The starting design is a 75-residue minibinder that lays a β-sheet against a mostly helical surface of its target, a DinB family protein from an Armatimonadota bacterium.

Target sequence: MSVSSATLAQMVRNSAGALGKAASGLGEHFAWRPLDKGRSAHDQVLEVAGLYLVTKQLIETGELPPLDRSAHLTAMAEFDTPEKALKQLTDAADLLGIAVEVAPTERLQKVVALPFGPGMEKTIAEVVLMAYWNTVYHEGQVNYIQTLNA

Starting binder sequence: MKIKVKTKVKYLPEGLKSVTFNVLVEDEKGKKYHFTIVFLFDKDNKLLLSKADKEFSKYLSIEDYKKKALEKIKQ

Modelled complex:
């Protein structure tokens, strides 16, 4: 992959901004959950922020951190207002962006095995790109929540 | 089966492009589903990554939507 670290960092920060704007635009529906097992914008913003912090740790240590099944619930309890959640999203995106910008090229080229089954070996740069892409996916979901409540 | 699609295209640095489809599907029994799929292409329009809801391919063709995405970025 030939995407520069500067471009990766810009993509992370800009996509976090777009998600944050979409989620903020929901107003009173920020915590609204689609019926069944749907996730609110609140859930999705903090899930994205959590992924940024995991990805930052991967860049810094060169190893995937252990999966923490309680991390989302902890984040939901800690960042329990729209202002806190959106600030956490922005802050986590900036931390990841900095980690990408300062990482040696060799670190970004290191291959790691993702825990999603066989054939999921990715460079750390590709994992950053997956974090970007996950953010855009959640922006789409949040825009759909807006449609349901408009 | 009835389908409504909202499309968003983003042009990014270094010739990267992102295409998002939000797809509303109504089956023959009137049940409604919402799916999101995102494609990311490089400067040469080669697919780098795609992500769709788990059940996307049960109702919709990922390959058809990849073709639709390529049409959008070549306009």
């Amino acid at each position: 992959m030939s995407v520069s670290s500067a471009t990766l960092a810009q993509m992370v920060r800009n996509s976090a901004g777009a998600l944050g704007k979409a989620a903020s635009g929901l107003g009173e529906h920020f915590a609204w959950r689609p019926l069944d097992k749907g996730r609110s914008a609140h859930d999705q913003v903090l899930e994205v922020a959590g992924l940024y912090l995991v990805t930052k740790q991967l860049i810094e240590t060169g190893e995937l951190p252990p999966l923490d099944r309680s991390a989302h619930l902890t984040a939901m309890a800690e960042f329990d207002t729209p202002e806190k959640a959106l600030k956490q999203l922005t802050d986590a995106a900036d931390l990841l962006g900095i980690a990408v910008e300062v990482a040696p090229t060799e670190r970004l080229q290191k291959v790691v095995a993702l825990p999603f089954g066989p054939g999921m070996e990715k460079t750390i740069a590709e994992v950053v790109l997956m974090a970007y892409w996950n953010t855009v996916y959640h922006e789409g979901q949040v825009n759909y929540i807006q449609t349901l409540n408009a | 089966m009835k389908i409504k699609v909202k499309t968003k295209v983003k042009y990014l640095p270094e010739g990267l492009k992102s295409v998002t489809f939000n797809v509303l599907v109504e089956d023959e029994k009137g049940k409604k589903y919402h799916f999101t799929i995102v494609f990311l292409f490089d400067k040469d329009n080669k697919l780098l990554l795609s992500k769709a809801d788990k059940e996307f391919s049960k109702y919709l063709s990922i390959e058809d939507y990849k073709k639709k995405a390529l049409e959008k970025i070549k306009q």

None of these binders has been made or tested; every structure and binding effect is a prediction.

The binder's Thr36, Val38, Leu40, Leu49 and Lys51 cover a stretch of target helix running from Leu129 to Gln141, including the aromatic rings of Tyr132, Trp133 and Tyr137. Binder Lys8 and Lys10 form salt bridges with target Glu139, and binder His34 rests against target Tyr144. Around the turn between the binder's first two strands, Pro13, Glu14 and Leu16 meet the target's N-terminal segment.

Each candidate is built from, and compared with, the best design so far, called the reference.

## Candidate 1

With Glu14→Gln and Val38→Ala, the candidate scores far above the starting design. In the binder's loop, Glu14 hydrogen-bonds to target Ser4 and Thr7; the neutral Gln14 gives up those bonds and lies against Val3 and Thr7. On the third strand, Ala38 keeps valine's contact with target Trp133 and Tyr137 but no longer reaches Val136.

The whole binder also shifts. Its Leu12 now meets target Val136, its Leu40 meets Trp133, and its Ser18 hydrogen-bonds to Trp133. Meanwhile, binder Leu16 leaves target Val3 and Met11, and binder Asn22 loses its bond to the backbone of target Gly140. A smaller residue at 38 may let the sheet settle better over the rings, but the two effects cannot be separated. Both substitutions enter the reference.

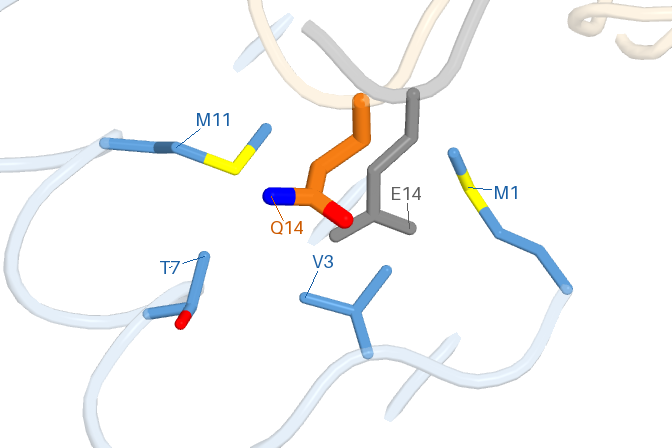
Glu14→Gln near target Met1, Val3, Thr7 and Met11, with the old binder laid onto the new pose, the old side chain gray, the new one orange and target residues blue. The close-ups each come from a single predicted structure, whose polar contacts are dashed; the discussion ignores those that don't recur across predictions.

## Candidate 2

Ser18→Glu and His34→Thr give a far poorer predicted binder, one that cannot be placed reliably on the target. In the reference, binder Ser18 hydrogen-bonds to target Trp133, and binder His34 lies against target Tyr144. Glutamate may be too long and too charged for the serine's site, while threonine offers less surface than a histidine ring. Either could be responsible, and neither is kept.

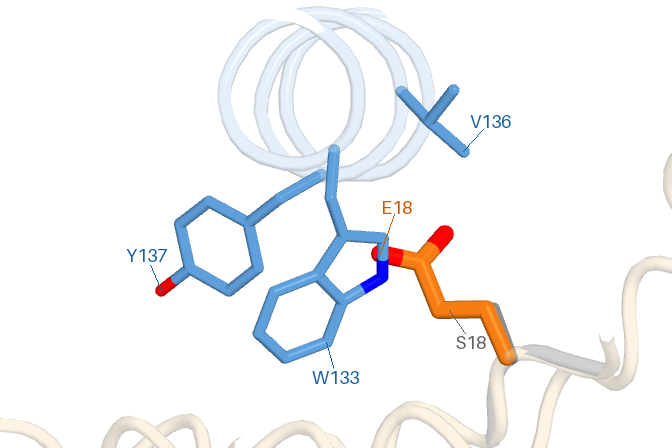
Ser18→Glu, laid onto the reference pose, with target Trp133, Val136 and Tyr137.

## Candidate 3

The pairing of Leu12→Phe with Asp53→Asn scores far below the reference and leaves the binding position uncertain. Binder Leu12 makes a hydrophobic contact with target Val136, which a rigid phenyl ring may not reproduce. Binder Asp53 only grazes target Tyr137, so position 12 is the likelier cause, though removing the charge at 53 could also matter.

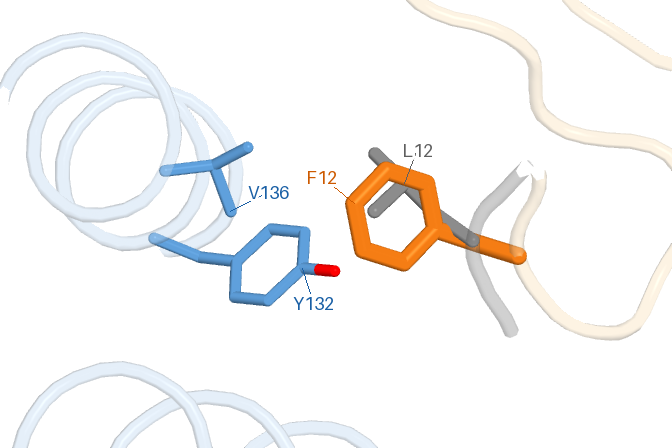
Leu12→Phe, laid onto the reference pose, beside target Tyr132 and Val136.

## Candidate 4

Leu12→Val and Phe39→Tyr also make a much poorer predicted binder, with no dependable placement. Valine is shorter than leucine and branches next to the backbone, so it might fall short of target Val136. Binder Phe39 hardly contacts target Trp133, but an added hydroxyl could disturb the binder's own packing.

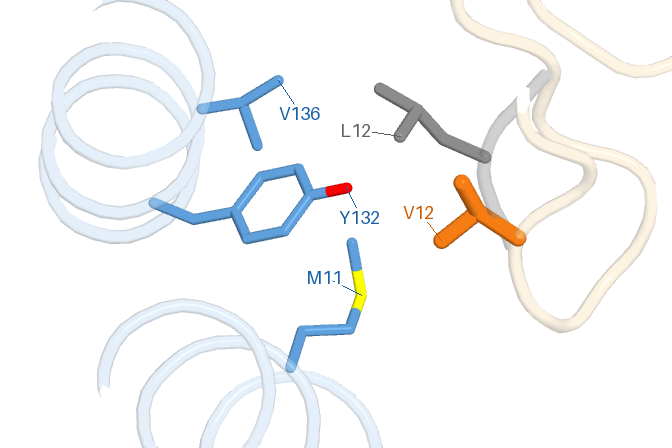
Leu12→Val with target Met11, Tyr132 and Val136.

## Candidate 5

Carrying Asn22→Asp and Asp53→Glu, this candidate scores below the reference. Binder residue 22 lies against target Tyr144 in either form. Binder Glu53 brushes target Tyr137, as the aspartate does, and also skims Gln141. Such similar contacts do not explain the decline, although a new negative charge at 22 with no positive partner may carry a cost.

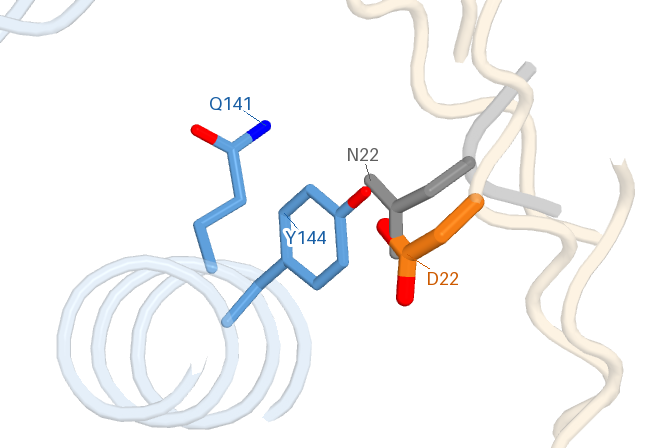
Asn22→Asp beside target Gln141 and Tyr144.

## Candidate 6

Thr36→Val together with Phe39→Glu scores well below the reference. Valine has nearly threonine's shape and still sits against target Tyr137, but without a hydroxyl it loses the hydrogen bond to target Gln141. Binder residue 39 remains only marginally in touch with target Trp133, and binder Leu12 loses target Val136. The missing bond may contribute, as may exchanging a large hydrophobic strand residue for a charged one.

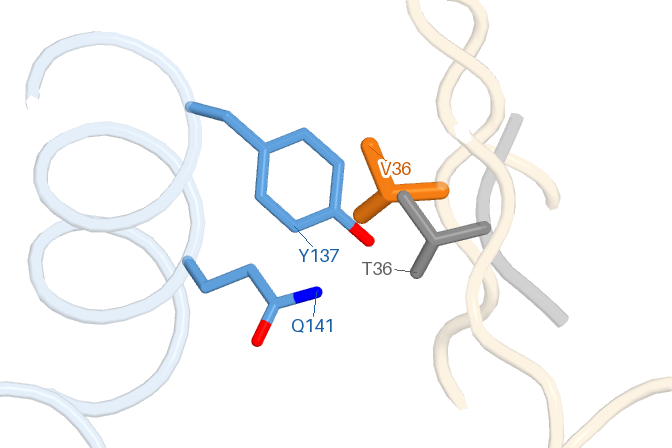
Thr36→Val with target Tyr137 and Gln141.

## Candidate 7

After Leu12→Tyr and Leu40→Ile, the design is a far poorer predicted binder, and its position on the target is unresolved. The reference uses these leucines to contact target Val136 and Trp133, respectively. Tyrosine adds bulk and a polar tip, while isoleucine moves the branch point toward the backbone. Either might spoil a fit that depends on shape as well as hydrophobicity.

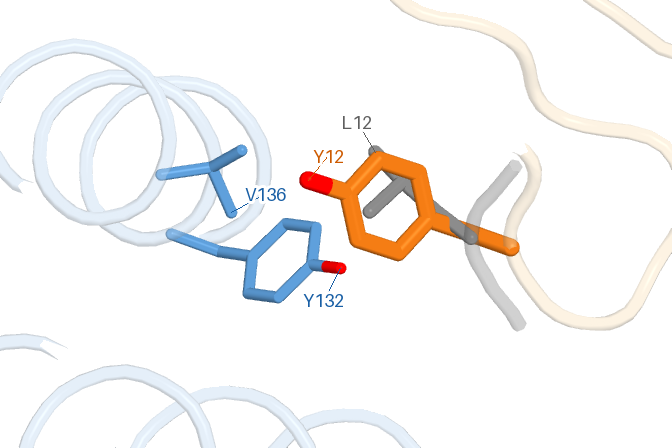
Leu12→Tyr, laid onto the reference pose, near target Tyr132 and Val136.

## Candidate 8

Leu12→Glu with Leu16→Trp scores far below the reference. Binder Glu12 trades leucine's contact with target Val136 for packing and a hydrogen bond with Tyr132. Where binder Leu16 touches target Met1, the larger Trp16 spreads over Val3, Met11 and Leu129.

Elsewhere, binder Asn22 bonds to the backbone of target Gly140, and binder Asp53 to target Tyr137 and Gln141. However, the binder's Ser18 loses its bond to Trp133, its Gln14 leaves Val3, and its Leu49 leaves Met130. Several of these changes resemble the starting arrangement, which suggests that new contacts are of little use if they displace a better fit.

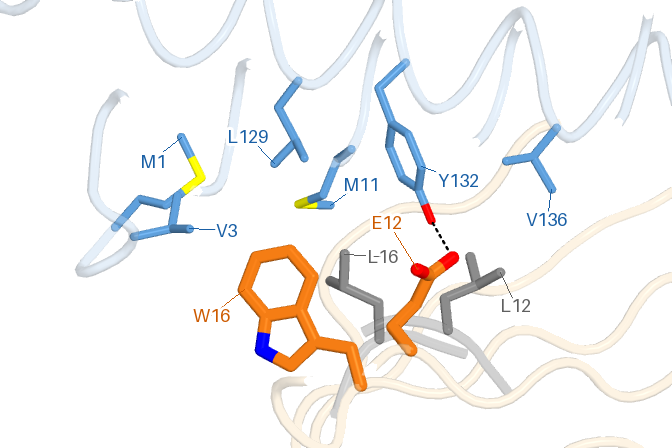
Leu16→Trp and Leu12→Glu among target Met1, Val3, Met11, Leu129, Tyr132 and Val136.

## Candidate 9

Lys51→Gln, made alone, yields a poorer predicted binder. On the binder's fourth strand, both residues lie against target Trp133 and Tyr137 and hydrogen-bond to Asn134, so the partners do not account for the difference. Glutamine is shorter and uncharged, however, and a positive charge can interact favorably with aromatic rings. Length, charge or both may matter here.

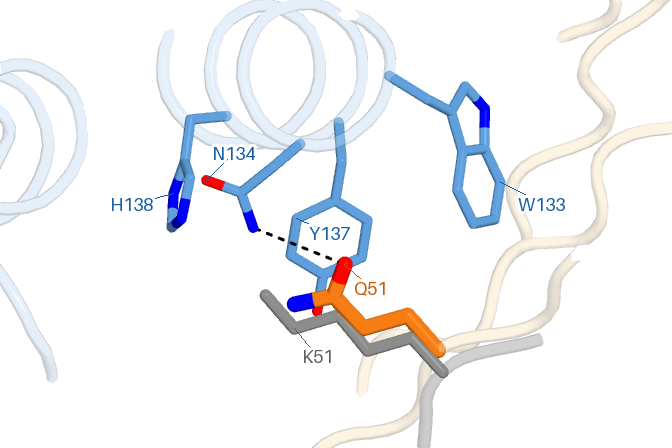
Lys51→Gln with target Trp133, Asn134, Tyr137 and His138.

## Candidate 10

The candidate with Thr36→Met and Leu48→Phe scores far below the reference. Binder Met36 touches target Tyr137, Gly140 and Gln141 but lacks threonine's hydrogen bond to Gln141. Binder Leu48 only skims target Lys122 and Leu129, whereas Phe48 rests on Glu126 and Leu129.

Binder Lys31 gains a salt bridge with target Asp36, and binder Asp53 gains hydrogen bonds to target Tyr137 and Gln141. Yet the binder's Leu12 comes away from Val136 and its Gln14 from Thr7. As in candidate 6, replacing Thr36 coincides with losing the Leu12 contact, though neither candidate isolates that substitution.

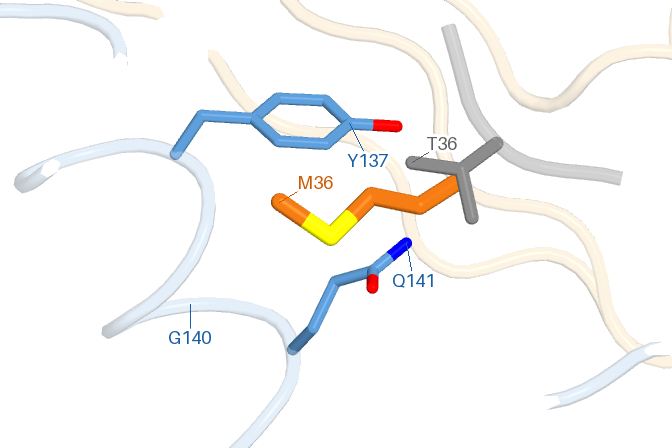
Thr36→Met against target Tyr137, Gly140 and Gln141.

## Candidate 11

Leu49→Met, on its own, scores above the reference. Leucine at this position on the binder's fourth strand contacts target Met130 and Trp133; methionine keeps both and also reaches Leu129. Its longer, unbranched chain probably follows this hydrophobic patch more closely. Met49 is carried forward in the new reference.

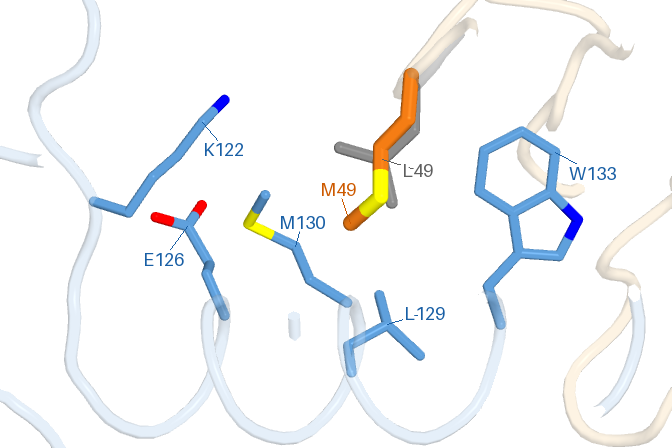
Leu49→Met with target Lys122, Glu126, Leu129, Met130 and Trp133.

## Candidate 12

Leu12→Met, with no other change, produces a far poorer predicted binder that has no trustworthy position on the target. This time the loss can be assigned to binder position 12. Methionine is hydrophobic and similar in size to leucine, so the site beside target Val136 appears to need leucine's particular branched shape. That reading also fits the earlier candidates carrying phenylalanine, valine, tyrosine or glutamate here.

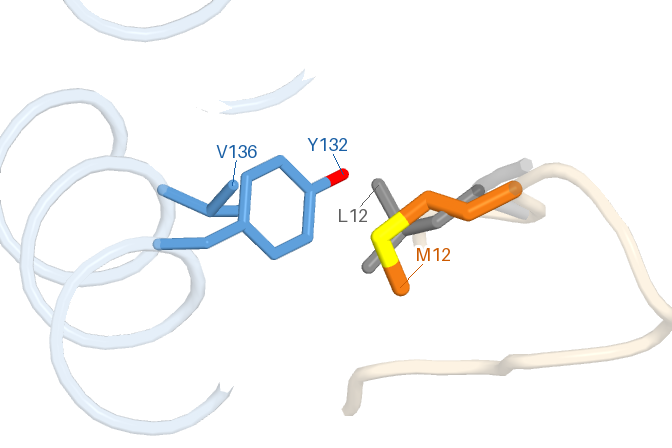
Leu12→Met, laid onto the reference pose, beside target Tyr132 and Val136.

## Candidate 13

With Met49→Ser alone, the design scores far below the reference and cannot be docked with any certainty. Binder Met49 covers target Leu129, Met130 and Trp133, which a short, polar serine is unlikely to manage. The order of methionine, then leucine, then serine suggests that this site rewards hydrophobic reach.

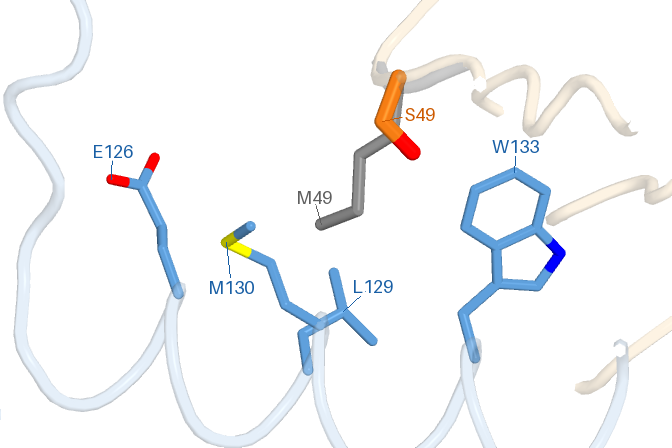
Met49→Ser, laid onto the reference pose, with target Glu126, Leu129, Met130 and Trp133.

## Candidate 14

Pro13→Phe and His34→Met make a much poorer predicted binder, whose placement is again unreliable. Binder Pro13 touches target Met11 and restricts the backbone just before the loop; phenylalanine removes that restraint and adds bulk. Methionine at 34 takes away the ring that lies against target Tyr144. Both candidates that replace His34 fare badly, but each carries another substitution that could be the cause.

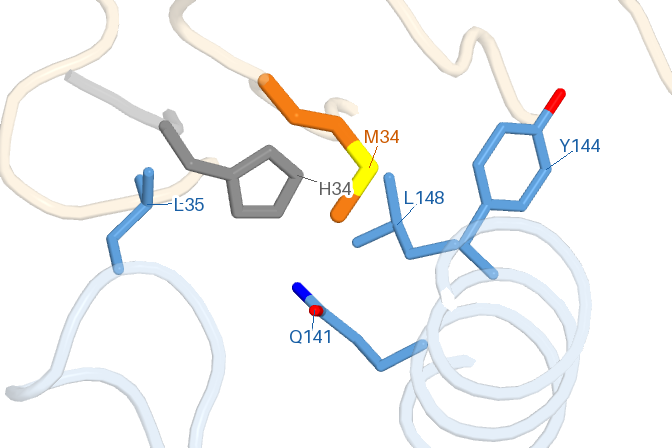
His34→Met near target Leu35, Gln141, Tyr144 and Leu148.

## Candidate 15

Lys51→Arg combined with Lys68→Leu gives a better predicted binder. Binder Arg51 keeps lysine's contacts with target Trp133 and Tyr137 and its hydrogen bond to Asn134. Arginine's flat, positively charged end may suit the rings better, which would agree with the decline seen for neutral glutamine. Position 68, in the binder's helix, has no consistent target contact before or after, though leucine could stabilize the fold. The gain belongs to the pair, and both join the reference.

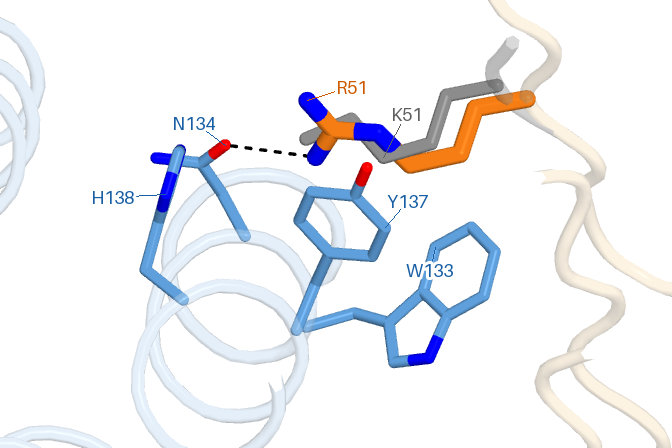
Lys51→Arg with target Trp133, Asn134, Tyr137 and His138.

## Candidate 16

Ser18→Val with Arg51→Lys scores far below the reference, and no clear binding arrangement emerges. Valine cannot make binder Ser18's hydrogen bond to target Trp133. Lysine at 51 already reaches target Trp133, Asn134 and Tyr137 in earlier references, so suspicion falls mainly on position 18, although this candidate does not isolate it. Neither substitution is kept.

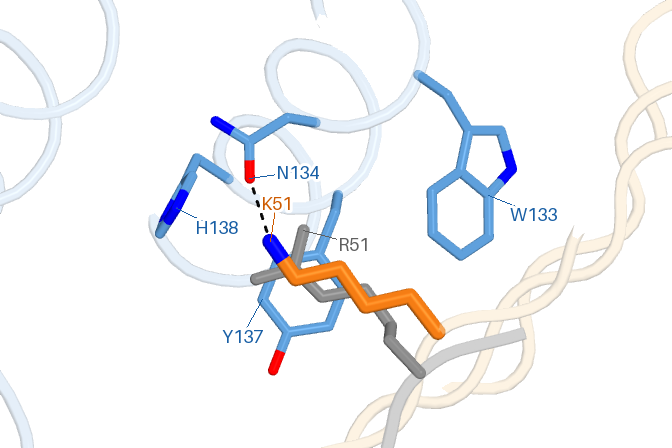
Arg51→Lys beside target Trp133, Asn134, Tyr137 and His138.

## What this target wants from a binder

Candidate 15 is the best design overall. It carries Glu14→Gln, Val38→Ala, Leu49→Met, Lys51→Arg and Lys68→Leu, has a confidently modelled interface, and is a far better predicted binder than the starting design.

Final binder sequence: MKIKVKTKVKYLPQGLKSVTFNVLVEDEKGKKYHFTIAFLFDKDNKLLMSRADKEFSKYLSIEDYKKLALEKIKQ

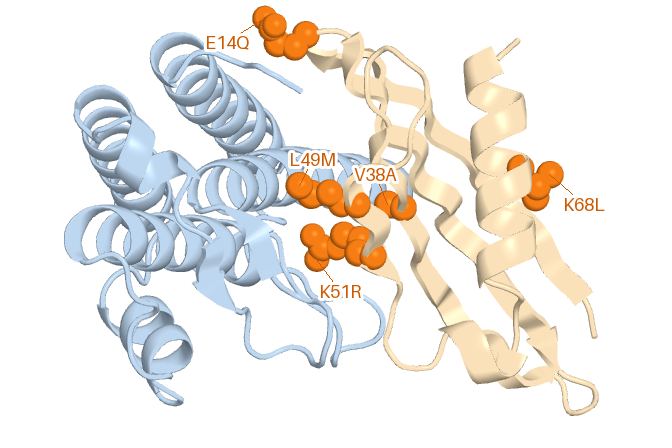
The final complex, with the target pale blue, the binder pale orange and side chains that differ from the start shown as orange spheres.

The predictions favor a close fit around target Trp133 and Tyr137. Binder Ser18, Ala38, Leu40, Met49 and Arg51 all meet Trp133, while Thr36, Ala38 and Arg51 meet Tyr137. Single substitutions give the firmest guidance: leucine at 12 against target Val136, a long hydrophobic chain at 49 over target Leu129, Met130 and Trp133, and a long, positive side chain at 51 that also bonds to target Asn134.

Paired substitutions point more tentatively to small hydroxyl-bearing residues at binder positions 18 and 36, alanine at 38 and leucine at 40. At the edges, the favored design keeps binder Pro13 and Gln14 on the target's N-terminal segment and His34 against target Tyr144. Binder Lys10 retains its salt bridge to target Glu139, though its importance is untested.

The predictions argue against replacing Leu12, even conservatively, putting a small polar residue at 49, or exchanging the charged residue at 51 for glutamine. They also discourage adding bulk simply to gain contacts, since the candidates with Trp16, or with Met36 and Phe48, touch new parts of the target but lose existing contacts and score far lower.